Scientist: The target is flavodoxin from Vibrio: MNHPLPSVIDDKNQWLLDQVNVEFPTKESLIGRDLYQTALTEKQYKMWSGDTSLAPVVDELYLVDFHRLTIMFSILQAKQWPAEQDQAHLIEFFTQIILSDAHQLYVGFHGNTPVTAAIVTDKDESVLISDIVIPPTDNAQFKSSFCQQILTLKENVNLDNLWVEV

The starting minibinder is: SEKAYEEKYLPSFTDEKKELYYEFAKIMKENPDNVEYMKKFNMFLEALKKGDIEEAKKLLGEVKQ

Colleague: All structures and binding outcomes here are predictions from computed models of the complex, not measurements.

Scientist: The first trial is G61E, in the binder's helix 4, where the glycine has no steady contact with the target. True or false: it boosts predicted affinity.

Colleague: False; predicted affinity stays about level. The glutamate makes no lasting contact either, which probably explains why. The starting design remains the parent, the best design so far, on which each substitution is made.

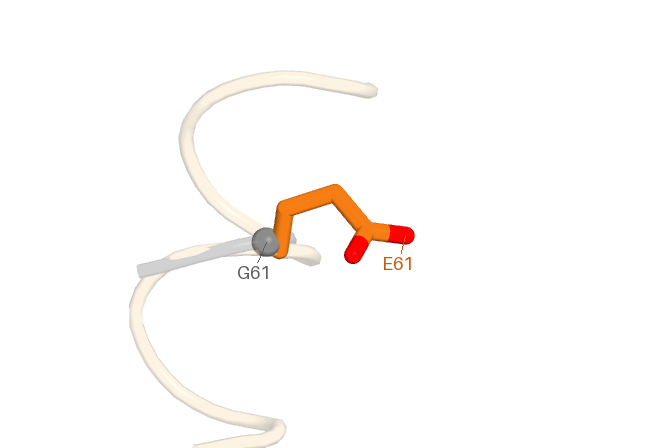
G61E, with no target residue near enough to draw; close-ups show the old side chain gray, the new one orange and target residues blue. Dashes in these pictures mark polar contacts in a single prediction; some don't hold up in repeat predictions, and the text doesn't count them.

Scientist: Binder K49, in helix 3, lies against target D65 and forms a salt bridge with it. Is the predicted effect of K49L on affinity positive, negative or null?

Colleague: Strongly negative. The model finds no reliable placement for the variant. Leucine cannot pair with a carboxylate, so losing the salt bridge is the likely cause.

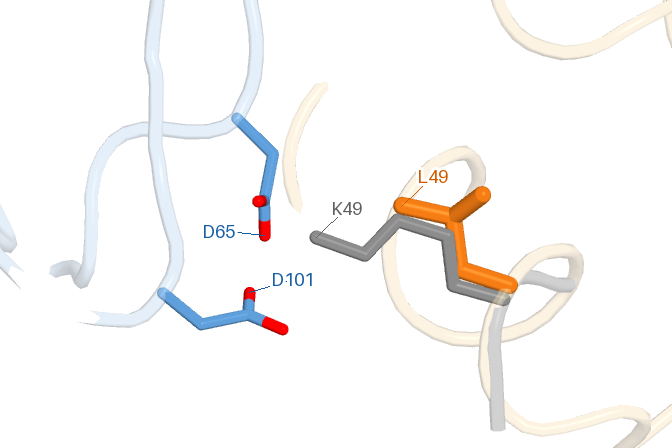
K49L, with target D65 and D101.

Scientist: Binder E36, also in helix 3, only grazes target N112. Rank E36W against the parent: which binds more strongly?

Colleague: The parent, by a wide predicted margin. Tryptophan still only grazes N112, while binder V35 gains contact with target M72. These contacts don't explain the drop.

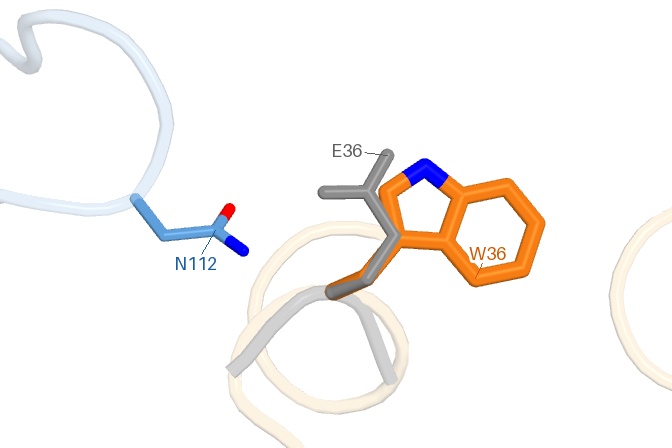
E36W, with target N112.

Scientist: Binder K39, in helix 3, forms a salt bridge with target E60, rests against Y62, F109 and N112, and hydrogen-bonds to N112 and the G111 backbone. Would K39Q tighten or loosen the grip?

Colleague: Loosen it greatly, the prediction says, leaving no convincing bound arrangement. Glutamine can hydrogen-bond, but it is shorter and uncharged, so it probably cannot replace lysine's combination of reach, packing and charge.

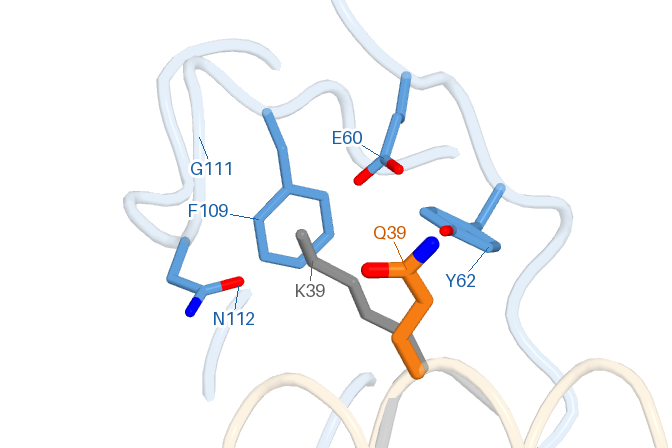
K39Q laid onto the parent's pose, with target E60, Y62, F109, G111 and N112.

Scientist: Back at binder E36, with its glancing contact to target N112, does E36L bind more tightly or more loosely than the parent?

Colleague: Much more loosely, as modelled. Leucine has no steady target contact. Binder V35 gains target M72, but target F66 loses its packing with binder E2 and its backbone hydrogen bond with binder N42. As with tryptophan, a sizeable hydrophobic group here may shift how the binder sits.

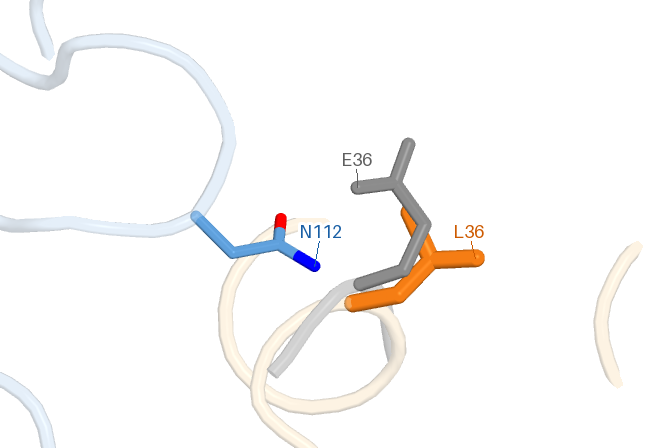
E36L, with target N112.

Scientist: Binder S1, in the loop at the chain's start, makes a backbone hydrogen bond to target H67. Does S1Y bind more tightly than the parent?

Colleague: No, it is predicted to bind far less tightly. The hydrogen bond disappears and tyrosine finds no lasting partner. Even a backbone contact can depend on the side chain, and the bulky ring may reposition the terminus.

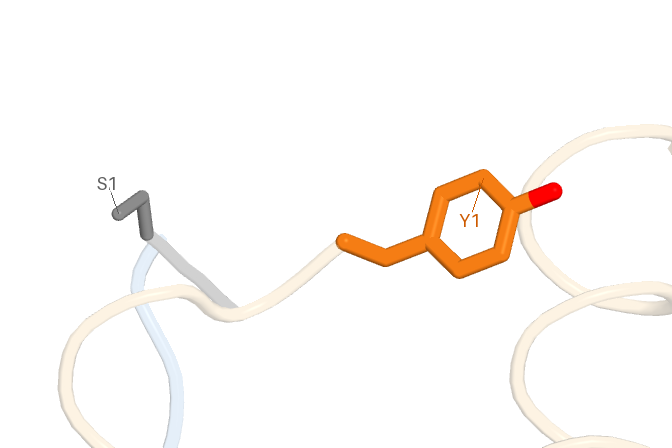
S1Y, with the old binder laid onto the new pose and no target residue near enough to draw.

Scientist: Binder V35, in helix 3, sits against target N112. True or false: V35H boosts affinity.

Colleague: False; predicted affinity falls sharply, and the binder's placement becomes uncertain. A larger, more polar ring may not fit where the compact valine sits.

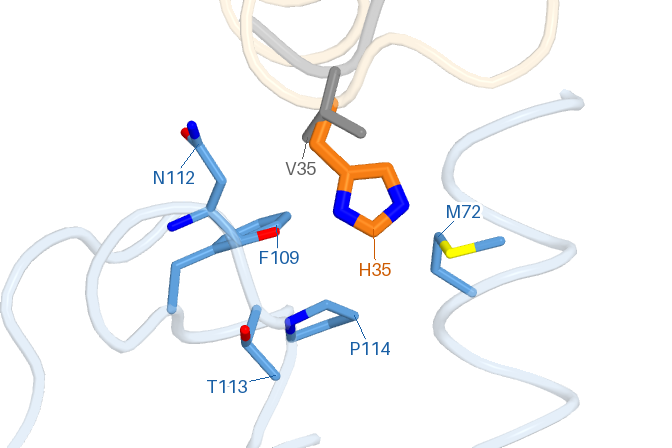
V35H, with target M72, F109, N112, T113 and P114.

Scientist: Binder M43, in helix 3, leans on target Y62. Is the effect of M43I positive, negative or null?

Colleague: Negative for predicted affinity. Isoleucine still meets Y62 and binder V35 gains target M72, but target F66 loses its contact with binder E2 and its backbone hydrogen bond with binder N42. Branched isoleucine may adapt to the aromatic ring less easily than flexible methionine.

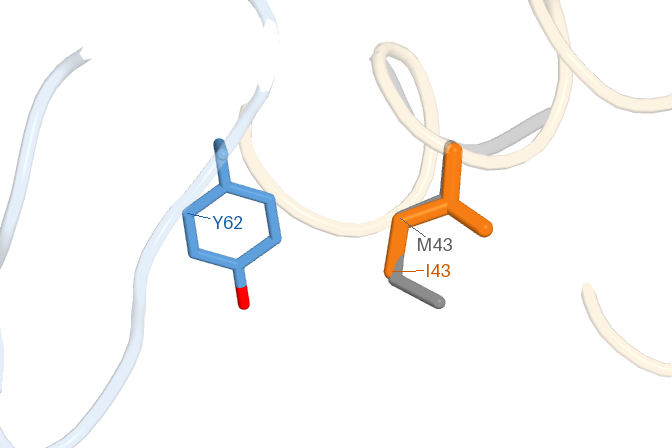
M43I, with target Y62.

Scientist: Binder F41, in helix 3, presses against target F66. Which binds more strongly, F41Q or the parent?

Colleague: The parent is predicted to be far stronger. Glutamine still touches F66, but binder M28 and M38 lose that ring, and binder L45 loses target D65. Binder E2 gains a salt bridge to target R68, M28 also reaches R68, and binder V35 meets target M72. Those gains apparently cannot make up for a disrupted hydrophobic cluster around F66.

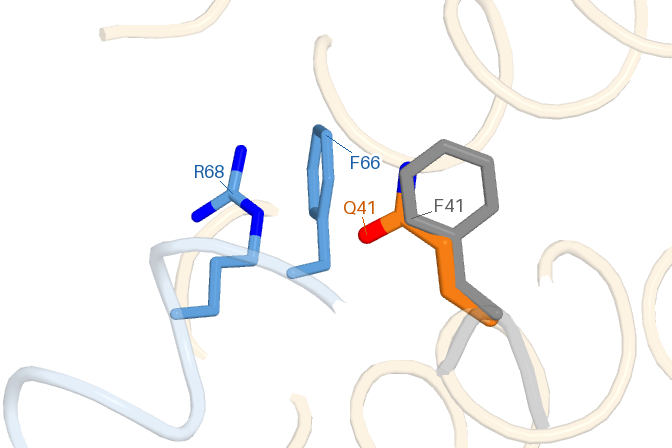
F41Q, with target F66 and R68.

Scientist: E36T again replaces the binder glutamate that brushes target N112. Would it tighten or loosen the grip?

Colleague: Tighten it, according to the prediction, so E36T joins the parent. Threonine also only brushes N112, so the contacts don't explain the gain. Tryptophan and leucine remove the charge too, which suggests that being small and polar is what helps.

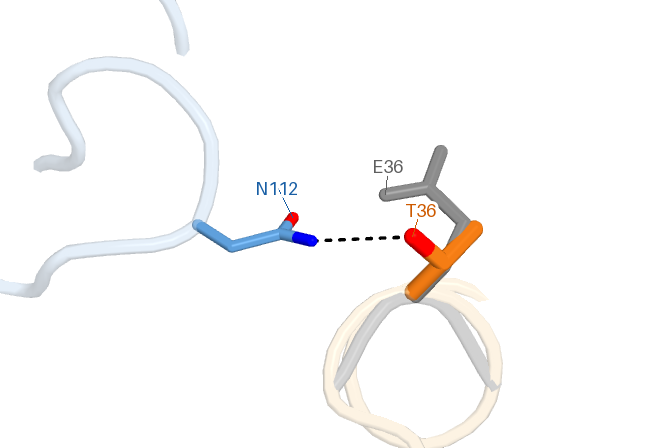
E36T, with target N112.

Scientist: Now G61E is tried on the E36T parent, where binder G61 still has no steady target contact. True or false: affinity rises.

Colleague: False; computed affinity is about the same, and the parent keeps glycine. Glutamate again finds no partner on the target, consistent with a position outside the interface.

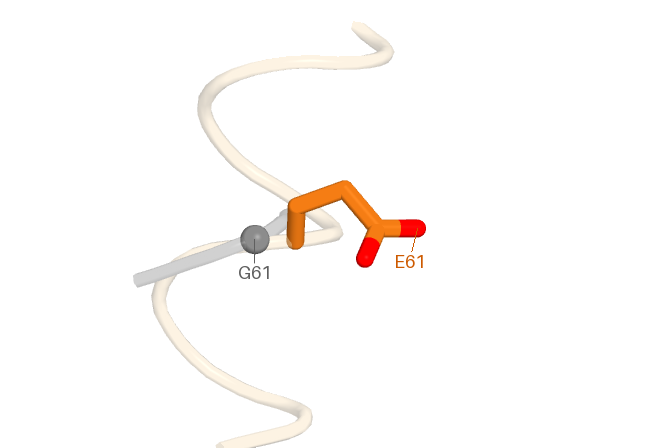
G61E, with no target residue near enough to draw.

Scientist: Binder N42, in helix 3, hydrogen-bonds to the backbone of target L63, D65 and F66, and nestles against V64, D65, F66 and L69. Is the effect of N42R positive, negative or null?

Colleague: Strongly negative in the prediction, with no trustworthy pose. Asparagine's short amide both donates and accepts hydrogen bonds, which suits an exposed backbone. Arginine is probably too long, and its side chain only donates.

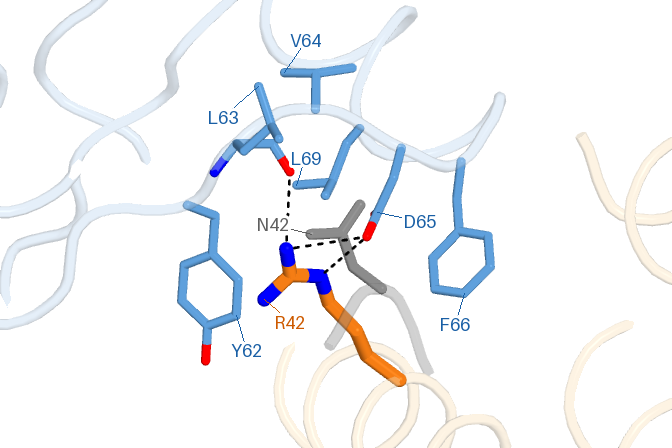
N42R, with target Y62, L63, V64, D65, F66 and L69.

Scientist: Binder Y5, in helix 1, makes marginal contact with target D65. How does Y5F rank against the parent?

Colleague: The parent is expected to bind more strongly. Phenylalanine keeps the marginal contact, while binder E2 loses target F66 and binder V35 gains target M72. The hydroxyl may help position helix 1, though the contacts don't establish that.

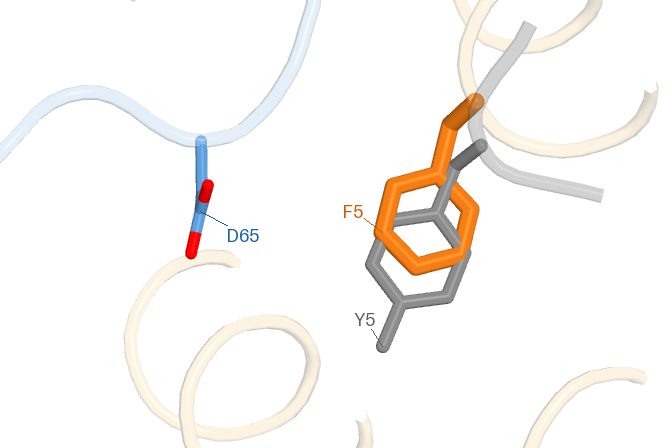
Y5F, with target D65.

Scientist: Binder M38, in helix 3, lies against target F66 and R68. Would M38Q tighten or loosen the grip?

Colleague: Tighten it, in the model, and the parent now carries E36T+M38Q. Glutamine touches the same residues, so the contacts offer no clear reason. Its similar length may preserve the packing while its amide better suits the charged R68.

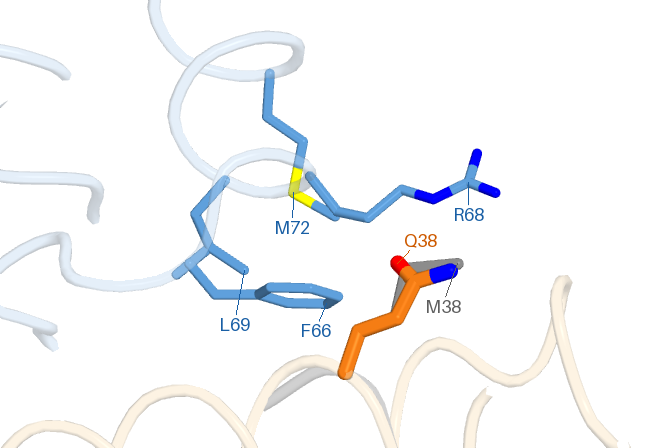
M38Q, with target F66, R68, L69 and M72.

Scientist: N42A changes the binder asparagine that bonds to the backbone of target L63, D65 and F66. Does it bind more tightly or more loosely than the parent?

Colleague: Far more loosely, by prediction, and no dependable complex emerges. Alanine's side chain cannot make those hydrogen bonds. With both a larger and a smaller residue faring badly, the amide's particular geometry seems to matter.

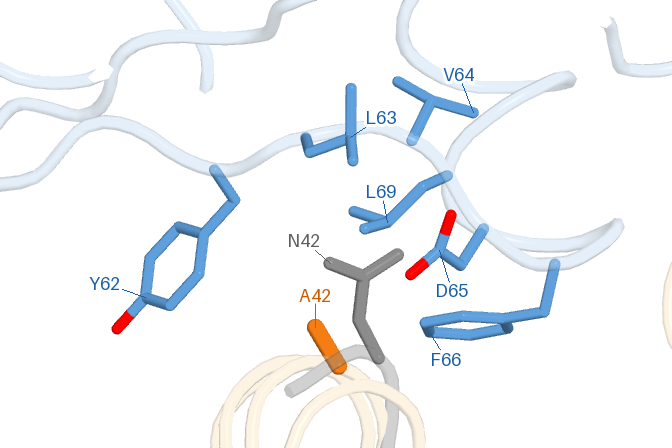
N42A, with target Y62, L63, V64, D65, F66 and L69.

Scientist: Binder K8, in helix 1, scarcely reaches target L99. Does K8S bind more tightly than the parent?

Colleague: No, predicted binding is much weaker, and the model cannot place the binder with confidence. So faint a contact doesn't explain that. Serine favors helices less than lysine does and might unsettle helix 1, but that is conjecture.

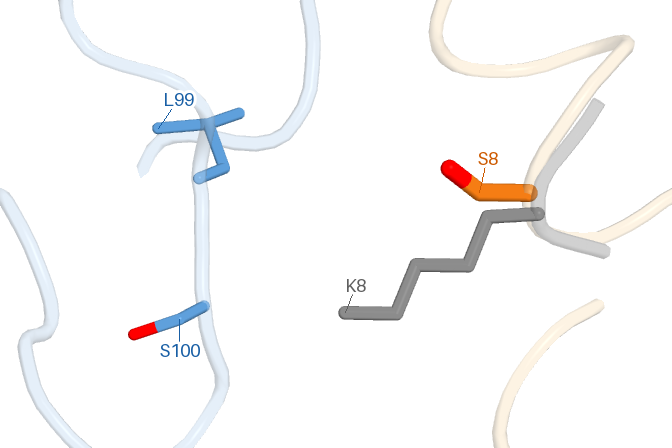
K8S laid onto the parent's pose, with target L99 and S100.

Scientist: Binder E46, in helix 3, sits against target D65, and both are negatively charged. True or false: E46R boosts affinity.

Colleague: True, predicted affinity goes up, and E46R joins the parent. Arginine lies against target L63 and D65 and forms salt bridges with D65 and D101. The likely benefit is that repulsion becomes attraction, with a side chain long enough to reach both aspartates.

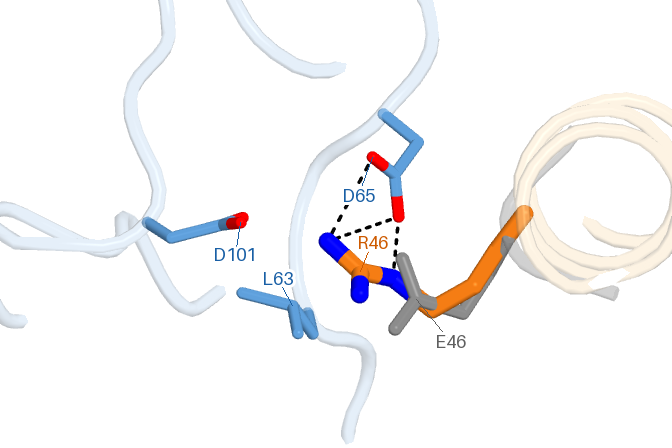
E46R, with target L63, D65 and D101.

Scientist: In this parent, binder K39 pairs with target E60, rests on Y62 and F109, and hydrogen-bonds to N112 and the G111 backbone. Is the effect of K39P positive, negative or null?

Colleague: Strongly negative for predicted binding, with no credible pose. Proline cannot make lysine's polar contacts and may also kink helix 3. Glutamine fares badly here too, so losing lysine may be reason enough.

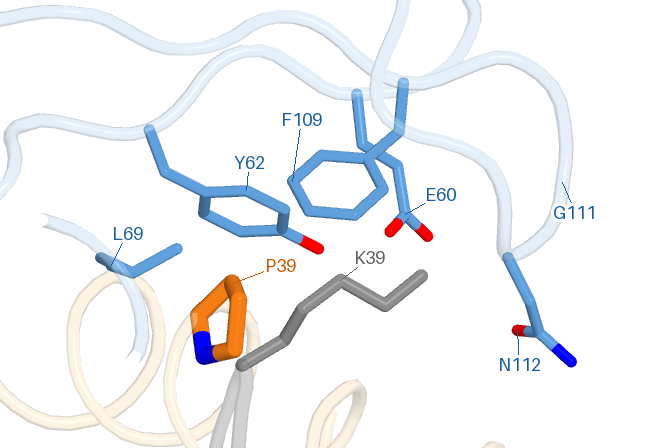
K39P, with target E60, Y62, L69, F109, G111 and N112.

Scientist: Which design is best overall?

Colleague: E36T+M38Q+E46R, which has a confidently modelled interface and is predicted to bind far better than the start. Its sequence is: SEKAYEEKYLPSFTDEKKELYYEFAKIMKENPDNVTYQKKFNMFLRALKKGDIEEAKKLLGEVKQ

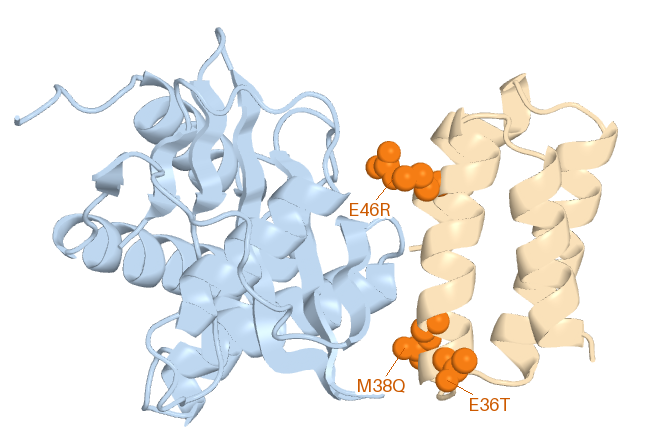
The final complex, with the target pale blue, the binder pale orange and the side chains of E36T+M38Q+E46R as orange spheres.

Scientist: What does this target want from a binder?

Colleague: The predictions favor an interface carried by the binder's helix 3. They favor asparagine at 42 to bond with the target's backbone, and lysine at 39 to link target E60, Y62, F109 and the G111–N112 loop. Positive side chains suit the acidic patch, with binder R46 and K49 pairing with target D65, and R46 also with D101.

For the target's aromatic rings, they favor binder F41 around F66, accompanied by binder M28 and L45, and a flexible methionine at 43 against Y62. Glutamine at 38 suits the spot beside target F66 and R68. Near target N112, they favor compact residues: valine at 35 and threonine at 36, which hydrogen-bonds to N112 in the final model.

They argue against replacing binder K39 or N42, removing the charge at 49, placing an acid at 46, making 41 polar, branching at 43, or putting histidine at 35 or large hydrophobic groups at 36. Sparse contact is no guarantee of tolerance either, since S1Y, Y5F and K8S all weaken predicted binding.